User: The target is a SnoaL-like domain-containing protein from Bacteroidota: MSPKELLIQFYESDIVNNLDLVEQFYHKDCELHWNSSKDFKILKYKDILDFFKNINNSYVSLRYEVSHLLEEGSYVTSRHTVYARTIENDDEETPLAHYISIWEVKDNKLYRGYQMSQLTNDKAIQSNSFSEIKV

The starting binder is a nanobody: QVQLQESGGGLVQPGGSLRLSCAASGFISSLDSMSWVRQAPGEGREWVSSIVEEFDTTYYADSVKGRFTIARDNVKNTLYLLMDSLKSDDTAVYYCARPGLRYLDSDSWGQGTQVTVSS

Here is the predicted structure of the unmutated complex.
Amino acid sequence: MSPKELLIQFYESDIVNNLDLVEQFYHKDCELHWNSSKDFKILKYKDILDFFKNINNSYVSLRYEVSHLLEEGSYVTSRHTVYARTIENDDEETPLAHYISIWEVKDNKLYRGYQMSQLTNDKAIQSNSFSEIKV
Amino acid sequence: QVQLQESGGGLVQPGGSLRLSCAASGFISSLDSMSWVRQAPGEGREWVSSIVEEFDTTYYADSVKGRFTIARDNVKNTLYLLMDSLKSDDTAVYYCARPGLRYLDSDSWGQGTQVTVSS
Repeated sequence: MSPKELLIQFYESDIVNNLDLVEQFYHKDCELHWNSSKDFKILKYKDILDFFKNINNSYVSLRYEVSHLLEEGSYVTSRHTVYARTIENDDEETPLAHYISIWEVKDNKLYRGYQMSQLTNDKAIQSNSFSEIKV
Repeated sequence: QVQLQESGGGLVQPGGSLRLSCAASGFISSLDSMSWVRQAPGEGREWVSSIVEEFDTTYYADSVKGRFTIARDNVKNTLYLLMDSLKSDDTAVYYCARPGLRYLDSDSWGQGTQVTVSS
């Protein structure tokens, strides 16, 4: 399975409502290096479990709207927006953040991630090409 | 683990306001959801509000929407619930919880703070 195919399967999965899928997609020795609008953090396997548990507590579902998905060797780069439906308003999707993520795949699992994200309501980006462009 | 301590409860008249605080004794990530949950005498626990700071998202039960505001102060490592236009139905022990739980199964609970709304 290619890195691109793995990431597509992950994006199409219902991981928010099935935490057993974390083991399917994430390497036990994984690290996600994440620069967000709030801070820089490194998430290991347990932190990834905790992250999706927290997502499940706040959101009904997530959807990944991908603009670009590029593969080279064991690496896949994804440019996308994450949309969510909240517990209080599950009839409507709202965008959470825009991402660029680079993943190194090892043993058919997400192994080393390097990502940046920016909140969709960030004052600095009043206009962007994530929501207006599809590839 | 993280220890949580609520404060700021008290006796207030209908229409009054209170600010509850939840001090955390340890690191709480912006990725952690945190919640306020309440329990009236003889009743089950009721989810009140949650915050996910990473995404600047806040959520409220219909019964408190428009009257309560959840906020987090990362410098003080403290979660707040600002309660306005209080009603007798808001009388309960208020707990903060981590992670905030859609289904009320938190890994970490505070001891609670009593809010009493009566004339």

Where do they meet?

Reply: Binder Leu31 and Phe55 lie against a hydrophobic patch around target Trp34 and Phe51. Acidic CDR2 residues meet target Lys38 and Lys41, while CDR3 reaches target Asn57 on a helix and Ile87 in a loop. Numbering is sequential along each chain, not an antibody scheme. All structures and binding effects here are computed rather than measured.

User: Binder Ser33 in CDR1 makes a backbone hydrogen bond to target Asn54. How would affinity compare with Ser33Pro?

Reply: Predicted affinity is far lower, and no reliable pose emerges. Proline restricts the backbone and lacks an amide hydrogen, which may not suit the loop in this setting.

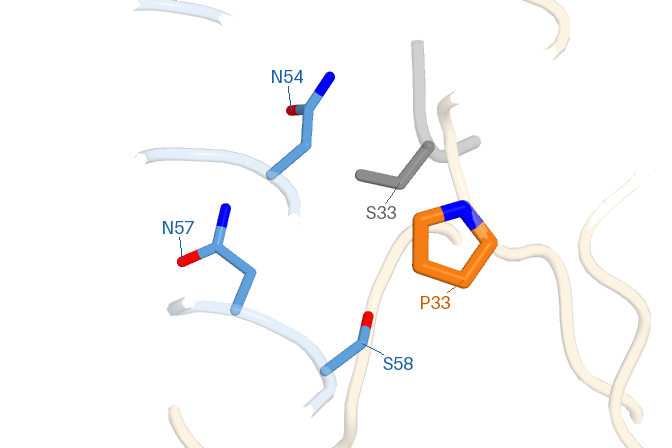
Ser33Pro near target Asn54, Asn57 and Ser58, with the old side chain gray, the new one orange and target residues blue. Throughout, dashed lines are the polar contacts of just the one model drawn; a bond that most other predictions lack is treated as absent in the text.

User: Binder Leu31 in CDR1 rests against target Trp34, Lys41, Leu43 and Phe51. What does Leu31Asp do to affinity?

Reply: It sharply lowers predicted affinity, leaving the binder's placement uncertain. Burying a charge in this largely hydrophobic patch is probably costly.

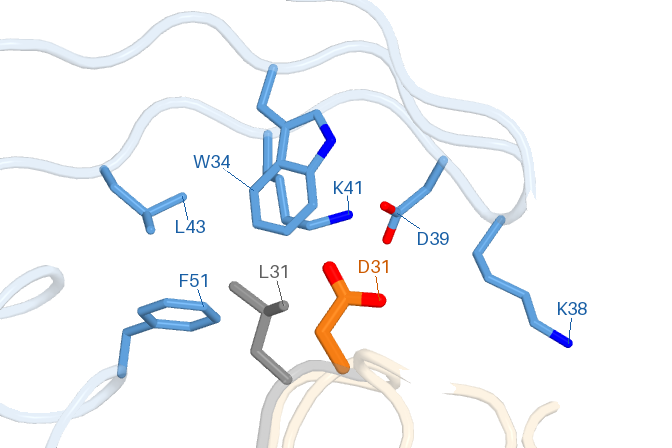
Leu31Asp overlaid on the earlier pose, near target Trp34, Lys41, Leu43 and Phe51.

User: Binder Glu53 in CDR2 grazes target Lys38, and binder Arg102 in CDR3 contacts target Ile87. Is binding enhanced by Glu53Gln with Arg102Phe?

Reply: No, predicted binding is greatly diminished. With two replacements and no dependable pose, neither can be singled out.

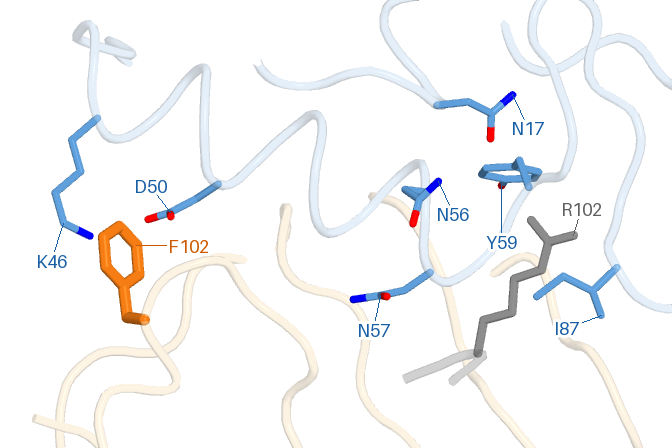
Arg102Phe overlaid on the earlier pose, near target Asn56, Asn57 and Ile87.

User: Binder Asp56 in CDR2 forms a salt bridge with target Lys38. Does Asp56Asn hurt or help?

Reply: It hurts predicted binding badly, and the complex is poorly defined. Asparagine is similar in size but neutral, suggesting that the charge matters.

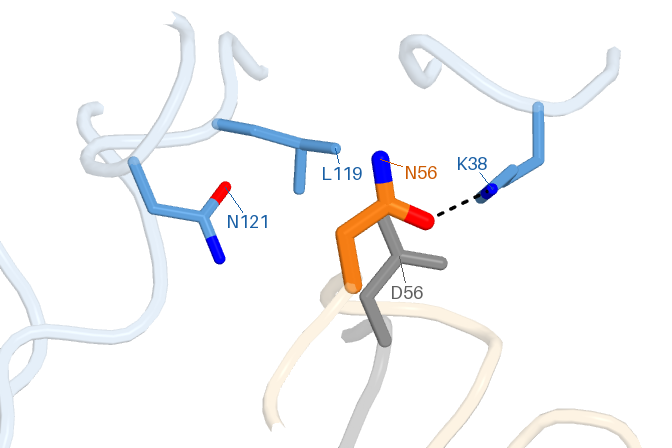
Asp56Asn near target Lys38, Leu119 and Asn121.

User: If that same salt-bridging residue changed by Asp56Ser instead, would binding remain the same?

Reply: No, it is expected to decrease steeply, again without a trustworthy pose. Both neutral replacements can hydrogen-bond, but apparently that cannot substitute for the ion pair.

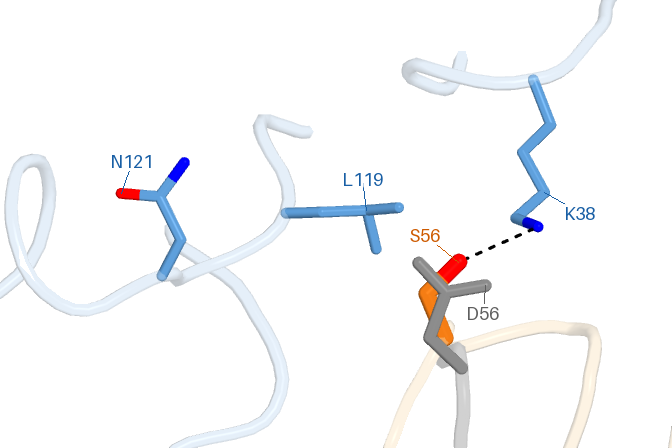
Asp56Ser near target Lys38, Leu119 and Asn121.

User: In CDR2, binder Val52 brushes target Ser58 and Tyr59. The binder's own Tyr59 hydrogen-bonds to target Tyr59 and contacts target Thr86 and Glu88. Does Val52Lys with Tyr59Asn do anything to binding?

Reply: Yes, it greatly weakens predicted binding, with no convincing placement. Losing an aromatic surface or introducing a charge could each contribute.

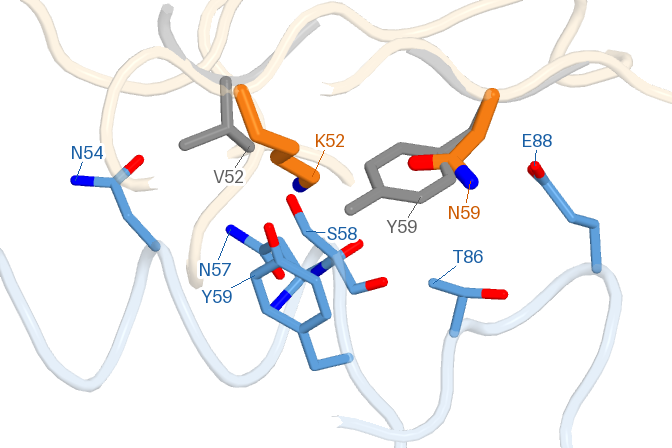
Val52Lys and Tyr59Asn overlaid on the earlier pose, near target Ser58, Tyr59, Thr86 and Glu88.

User: Binder Pro99 in CDR3 lightly touches target Asn54 and Asn57, as binder Val52 does target Ser58 and Tyr59. How would Val52Phe with Pro99Gly compare with the start?

Reply: Predicted affinity is far higher, making this variant the current lead. Binder Phe52 settles against target Asn54, Ile55 and Tyr59, while binder Gly99 only skims target Asn57. Binder Glu53 now lies against target Lys38, framework Lys65 pairs with target Glu88, and binder Leu101 hydrogen-bonds to target Asn57, backbone to backbone. The ring may fill spare room while glycine lets CDR3 adjust, though this variant cannot separate their effects.

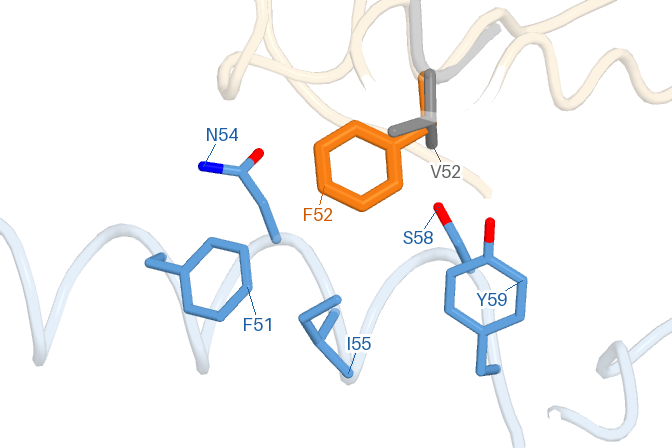
Val52Phe near target Asn54, Ile55, Ser58 and Tyr59.

User: In the current lead, Gly99 skims target Asn57, while binder Arg102 hydrogen-bonds to target Asn56 and Asn57 and contacts target Ile87. What does Gly99Thr with Arg102Asn do?

Reply: It lowers predicted affinity. Neither new residue keeps a stable target contact, and binder Ser33 and Leu101 lose backbone hydrogen bonds. Asparagine may lack the reach, or threonine may reshape the loop.

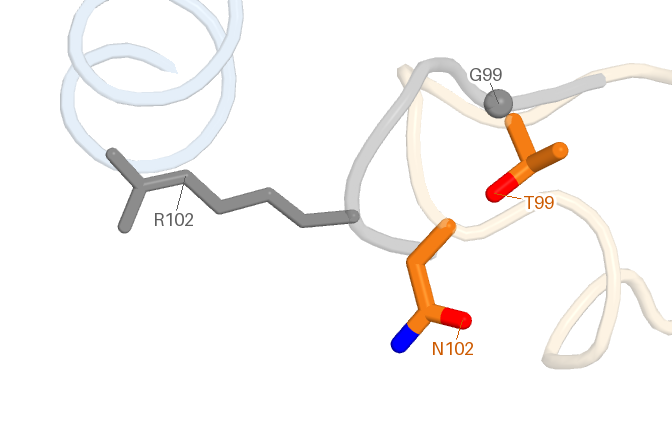
Gly99Thr and Arg102Asn, with the previous binder overlaid on the variant's pose.

User: Binder Glu54 in CDR2 contacts target Trp34 and Lys38, hydrogen-bonds to target Ser36 and pairs with target Lys41, but sits near negatively charged target Asp39. Does Glu54Ile enhance binding?

Reply: No, modelled binding is diminished. Isoleucine still touches target Trp34 and Lys38 but makes neither polar interaction. Those bonds seem to outweigh any repulsion from target Asp39.

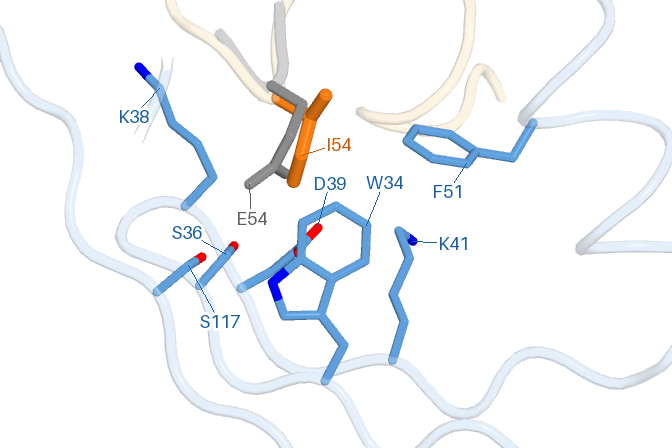
Glu54Ile near target Trp34, Ser36, Lys38, Asp39 and Lys41.

User: Binder Ser33 hydrogen-bonds to target Asn54, and binder Arg102 engages target Asn56, Asn57 and Ile87. Does Ser33His with Arg102Tyr hurt or help?

Reply: It hurts predicted binding severely. Histidine contacts target Asn54 and Asn57 and hydrogen-bonds to target Ser58, but tyrosine finds no lasting partner. Binder Leu101 and Tyr103 lose their backbone bonds to target Asn57, so a loosened CDR3 is a plausible cause.

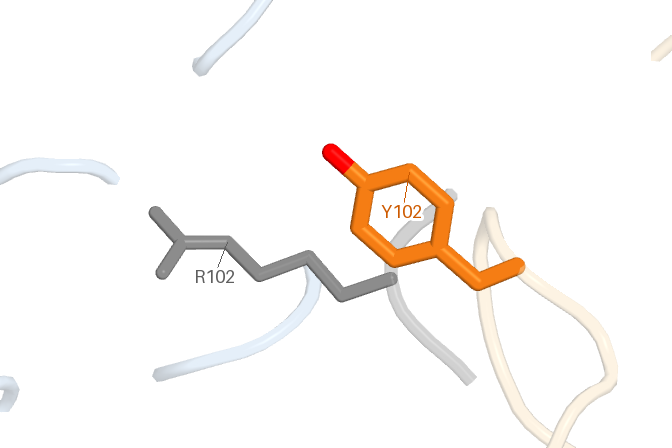
Arg102Tyr, with the previous binder overlaid on the variant's pose.

User: Binder Gly100 in CDR3 just reaches target Asn57. With Gly100Pro alone, would binding stay the same?

Reply: No, it is predicted to decrease. Proline sits more fully against target Asn57, but binder Ser33 loses its backbone bond and binder Lys65 its salt bridge. A stiffer loop here may disturb the fit elsewhere.

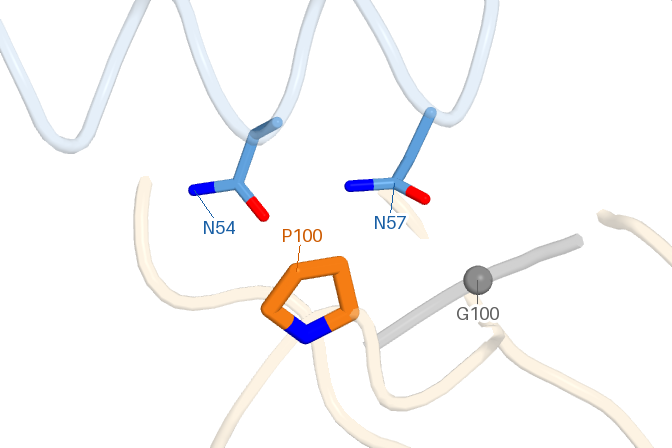
Gly100Pro near target Asn54 and Asn57.

User: Binder Gly99 borders target Asn57, and binder Arg102 spans target Asn56, Asn57 and Ile87. Does Gly99Ile with Arg102Tyr affect binding at all?

Reply: Yes, predicted binding is much weaker, with no reliable pose. Every variant replacing binder Arg102 so far fares worse, which suggests it matters, although each carries a second replacement.

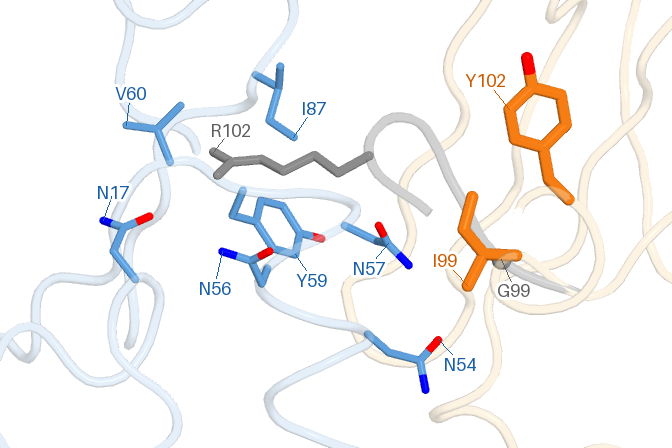
Gly99Ile and Arg102Tyr overlaid on the earlier pose, near target Asn54, Asn56, Asn57 and Ile87.

User: Binder Phe52 lies against target Asn54, Ile55 and Tyr59. How would Phe52Ile compare with the current lead?

Reply: Predicted affinity is lower. Of those partners, isoleucine keeps only target Tyr59, and the salt bridge to target Glu88 disappears. A smaller, branched hydrophobic side chain probably cannot span the space the ring covers.

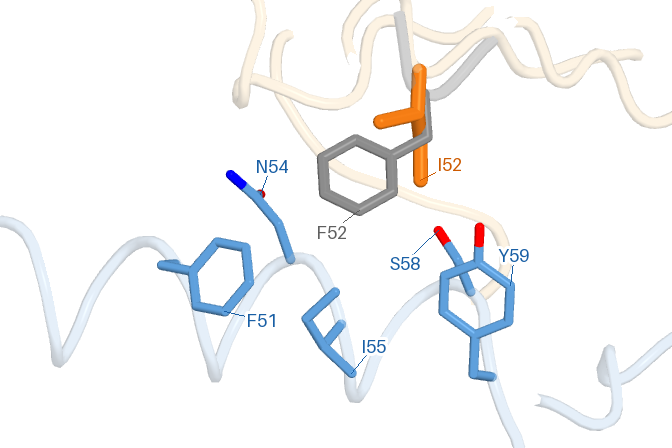
Phe52Ile near target Asn54, Ile55 and Tyr59.

User: Binder Glu53 and Glu54 form salt bridges with target Lys38 and Lys41, respectively. What does Glu53Gln with Glu54Gln do to affinity?

Reply: It greatly lowers computed affinity. The binder shifts: its Gln53 only grazes the target, its Gln54 moves to target Leu96, and its Leu31 leaves target Trp34, Lys41 and Leu43. One or both charges probably help position this edge of the interface.

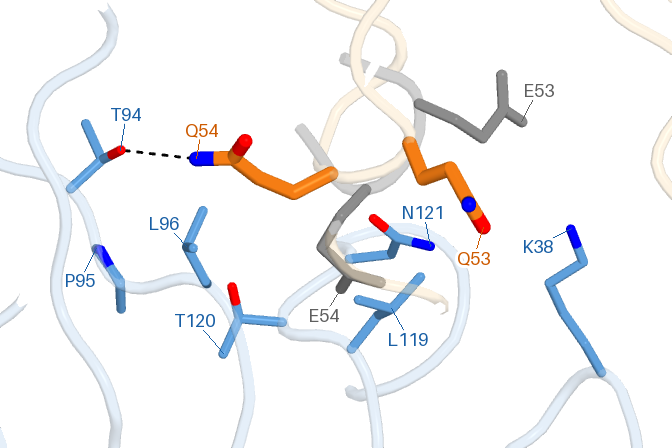
Glu53Gln and Glu54Gln near target Lys38, Leu96, Leu119 and Asn121, with the previous binder overlaid on the variant's pose.

User: Does Phe52Gln, replacing the ring that meets target Asn54, Ile55 and Tyr59, enhance binding?

Reply: No, predicted binding is greatly diminished. Glutamine merely brushes target Ser58, and binder Arg102 and Tyr103 lose backbone bonds to target Asn57. Given isoleucine's milder loss, this position appears to favor both bulk and hydrophobicity.

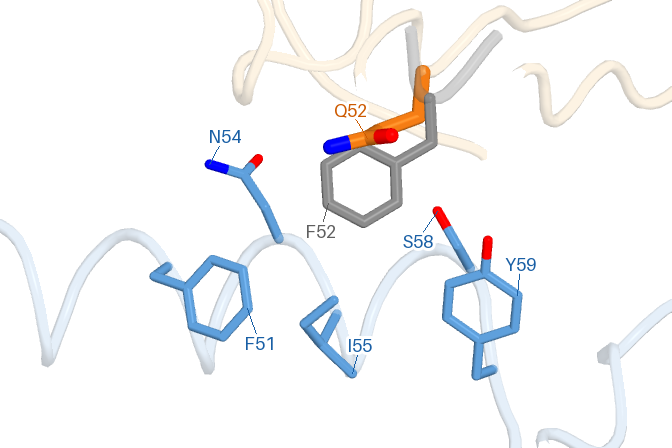
Phe52Gln near target Asn54, Ile55, Ser58 and Tyr59.

User: In the current lead, Ser33 hydrogen-bonds to target Asn54 through both backbone and side chain. Does Ser33Pro hurt or help here?

Reply: It helps predicted binding and is carried forward. Proline rests against target Asn54, which gains a hydrogen bond from binder Asp32. The same replacement fares far worse in the starting design, so binder Phe52 and Gly99 may create a fit that suits a more rigid CDR1.

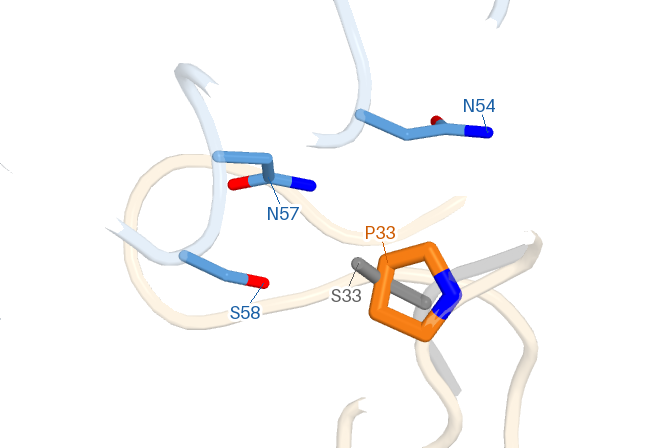
Ser33Pro near target Asn54, Asn57 and Ser58.

User: Binder Glu53 pairs with target Lys38, while binder Leu101 bonds to the backbone of target Asn57 and touches target Ile87. With Glu53Ser and Leu101Pro, would binding remain the same?

Reply: No, it is predicted to increase, and both replacements are kept. Binder Ser53 makes a backbone hydrogen bond to target Lys38, and binder Pro101 nestles against target Asn57, Ser58 and Ile87. Binder Tyr59 also gains contact with target Ile87. Broader packing may offset the lost salt bridge and backbone bond, but neither replacement can be credited alone.

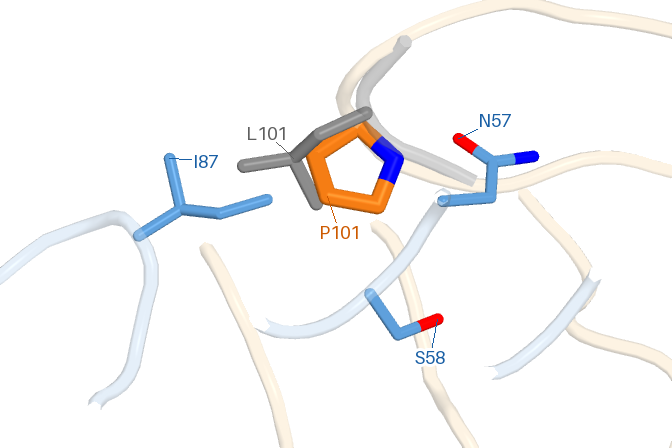
Leu101Pro near target Asn57, Ser58 and Ile87.

User: Which variant ranks highest overall?

Reply: The one carrying Ser33Pro, Val52Phe, Glu53Ser, Pro99Gly and Leu101Pro. It has a confidently modelled interface and is predicted to bind far better than the start: QVQLQESGGGLVQPGGSLRLSCAASGFISSLDPMSWVRQAPGEGREWVSSIFSEFDTTYYADSVKGRFTIARDNVKNTLYLLMDSLKSDDTAVYYCARGGPRYLDSDSWGQGTQVTVSS

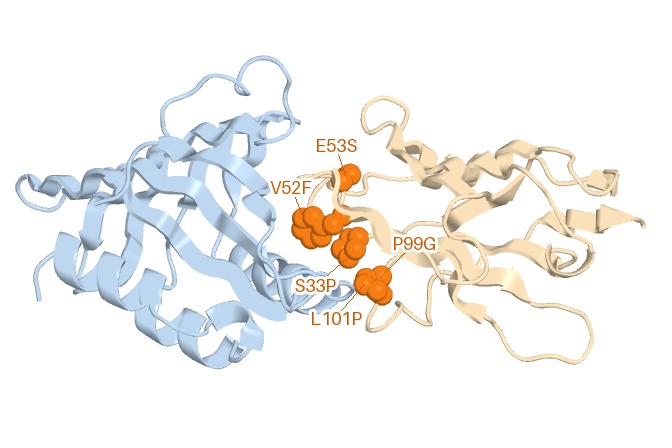
The whole final complex, with the target pale blue, the binder pale orange and side chains that differ from the start as orange spheres.

User: What does this target want from a binder?

Reply: The predictions favor two hydrophobic anchors: binder Leu31 against target Trp34 and Phe51, and an aromatic ring at binder position 52 against target Asn54, Ile55 and Tyr59. They also favor acidic side chains at binder positions 54 and 56, facing target Lys41 and Lys38, whereas position 53 can do without one.

Paired replacements suggest, less firmly, keeping binder Tyr59 against the target loop from Thr86 to Glu88, Arg102 reaching target Asn57 and Ile87, and glycine at binder position 99.

In the binder, the predictions disfavor aspartate at 31, smaller or polar side chains at 52, neutral ones at 54 or 56, and proline at 100. Proline suits positions 33 and 101 in the final design, but at 33 its predicted benefit depends on the rest of the binder.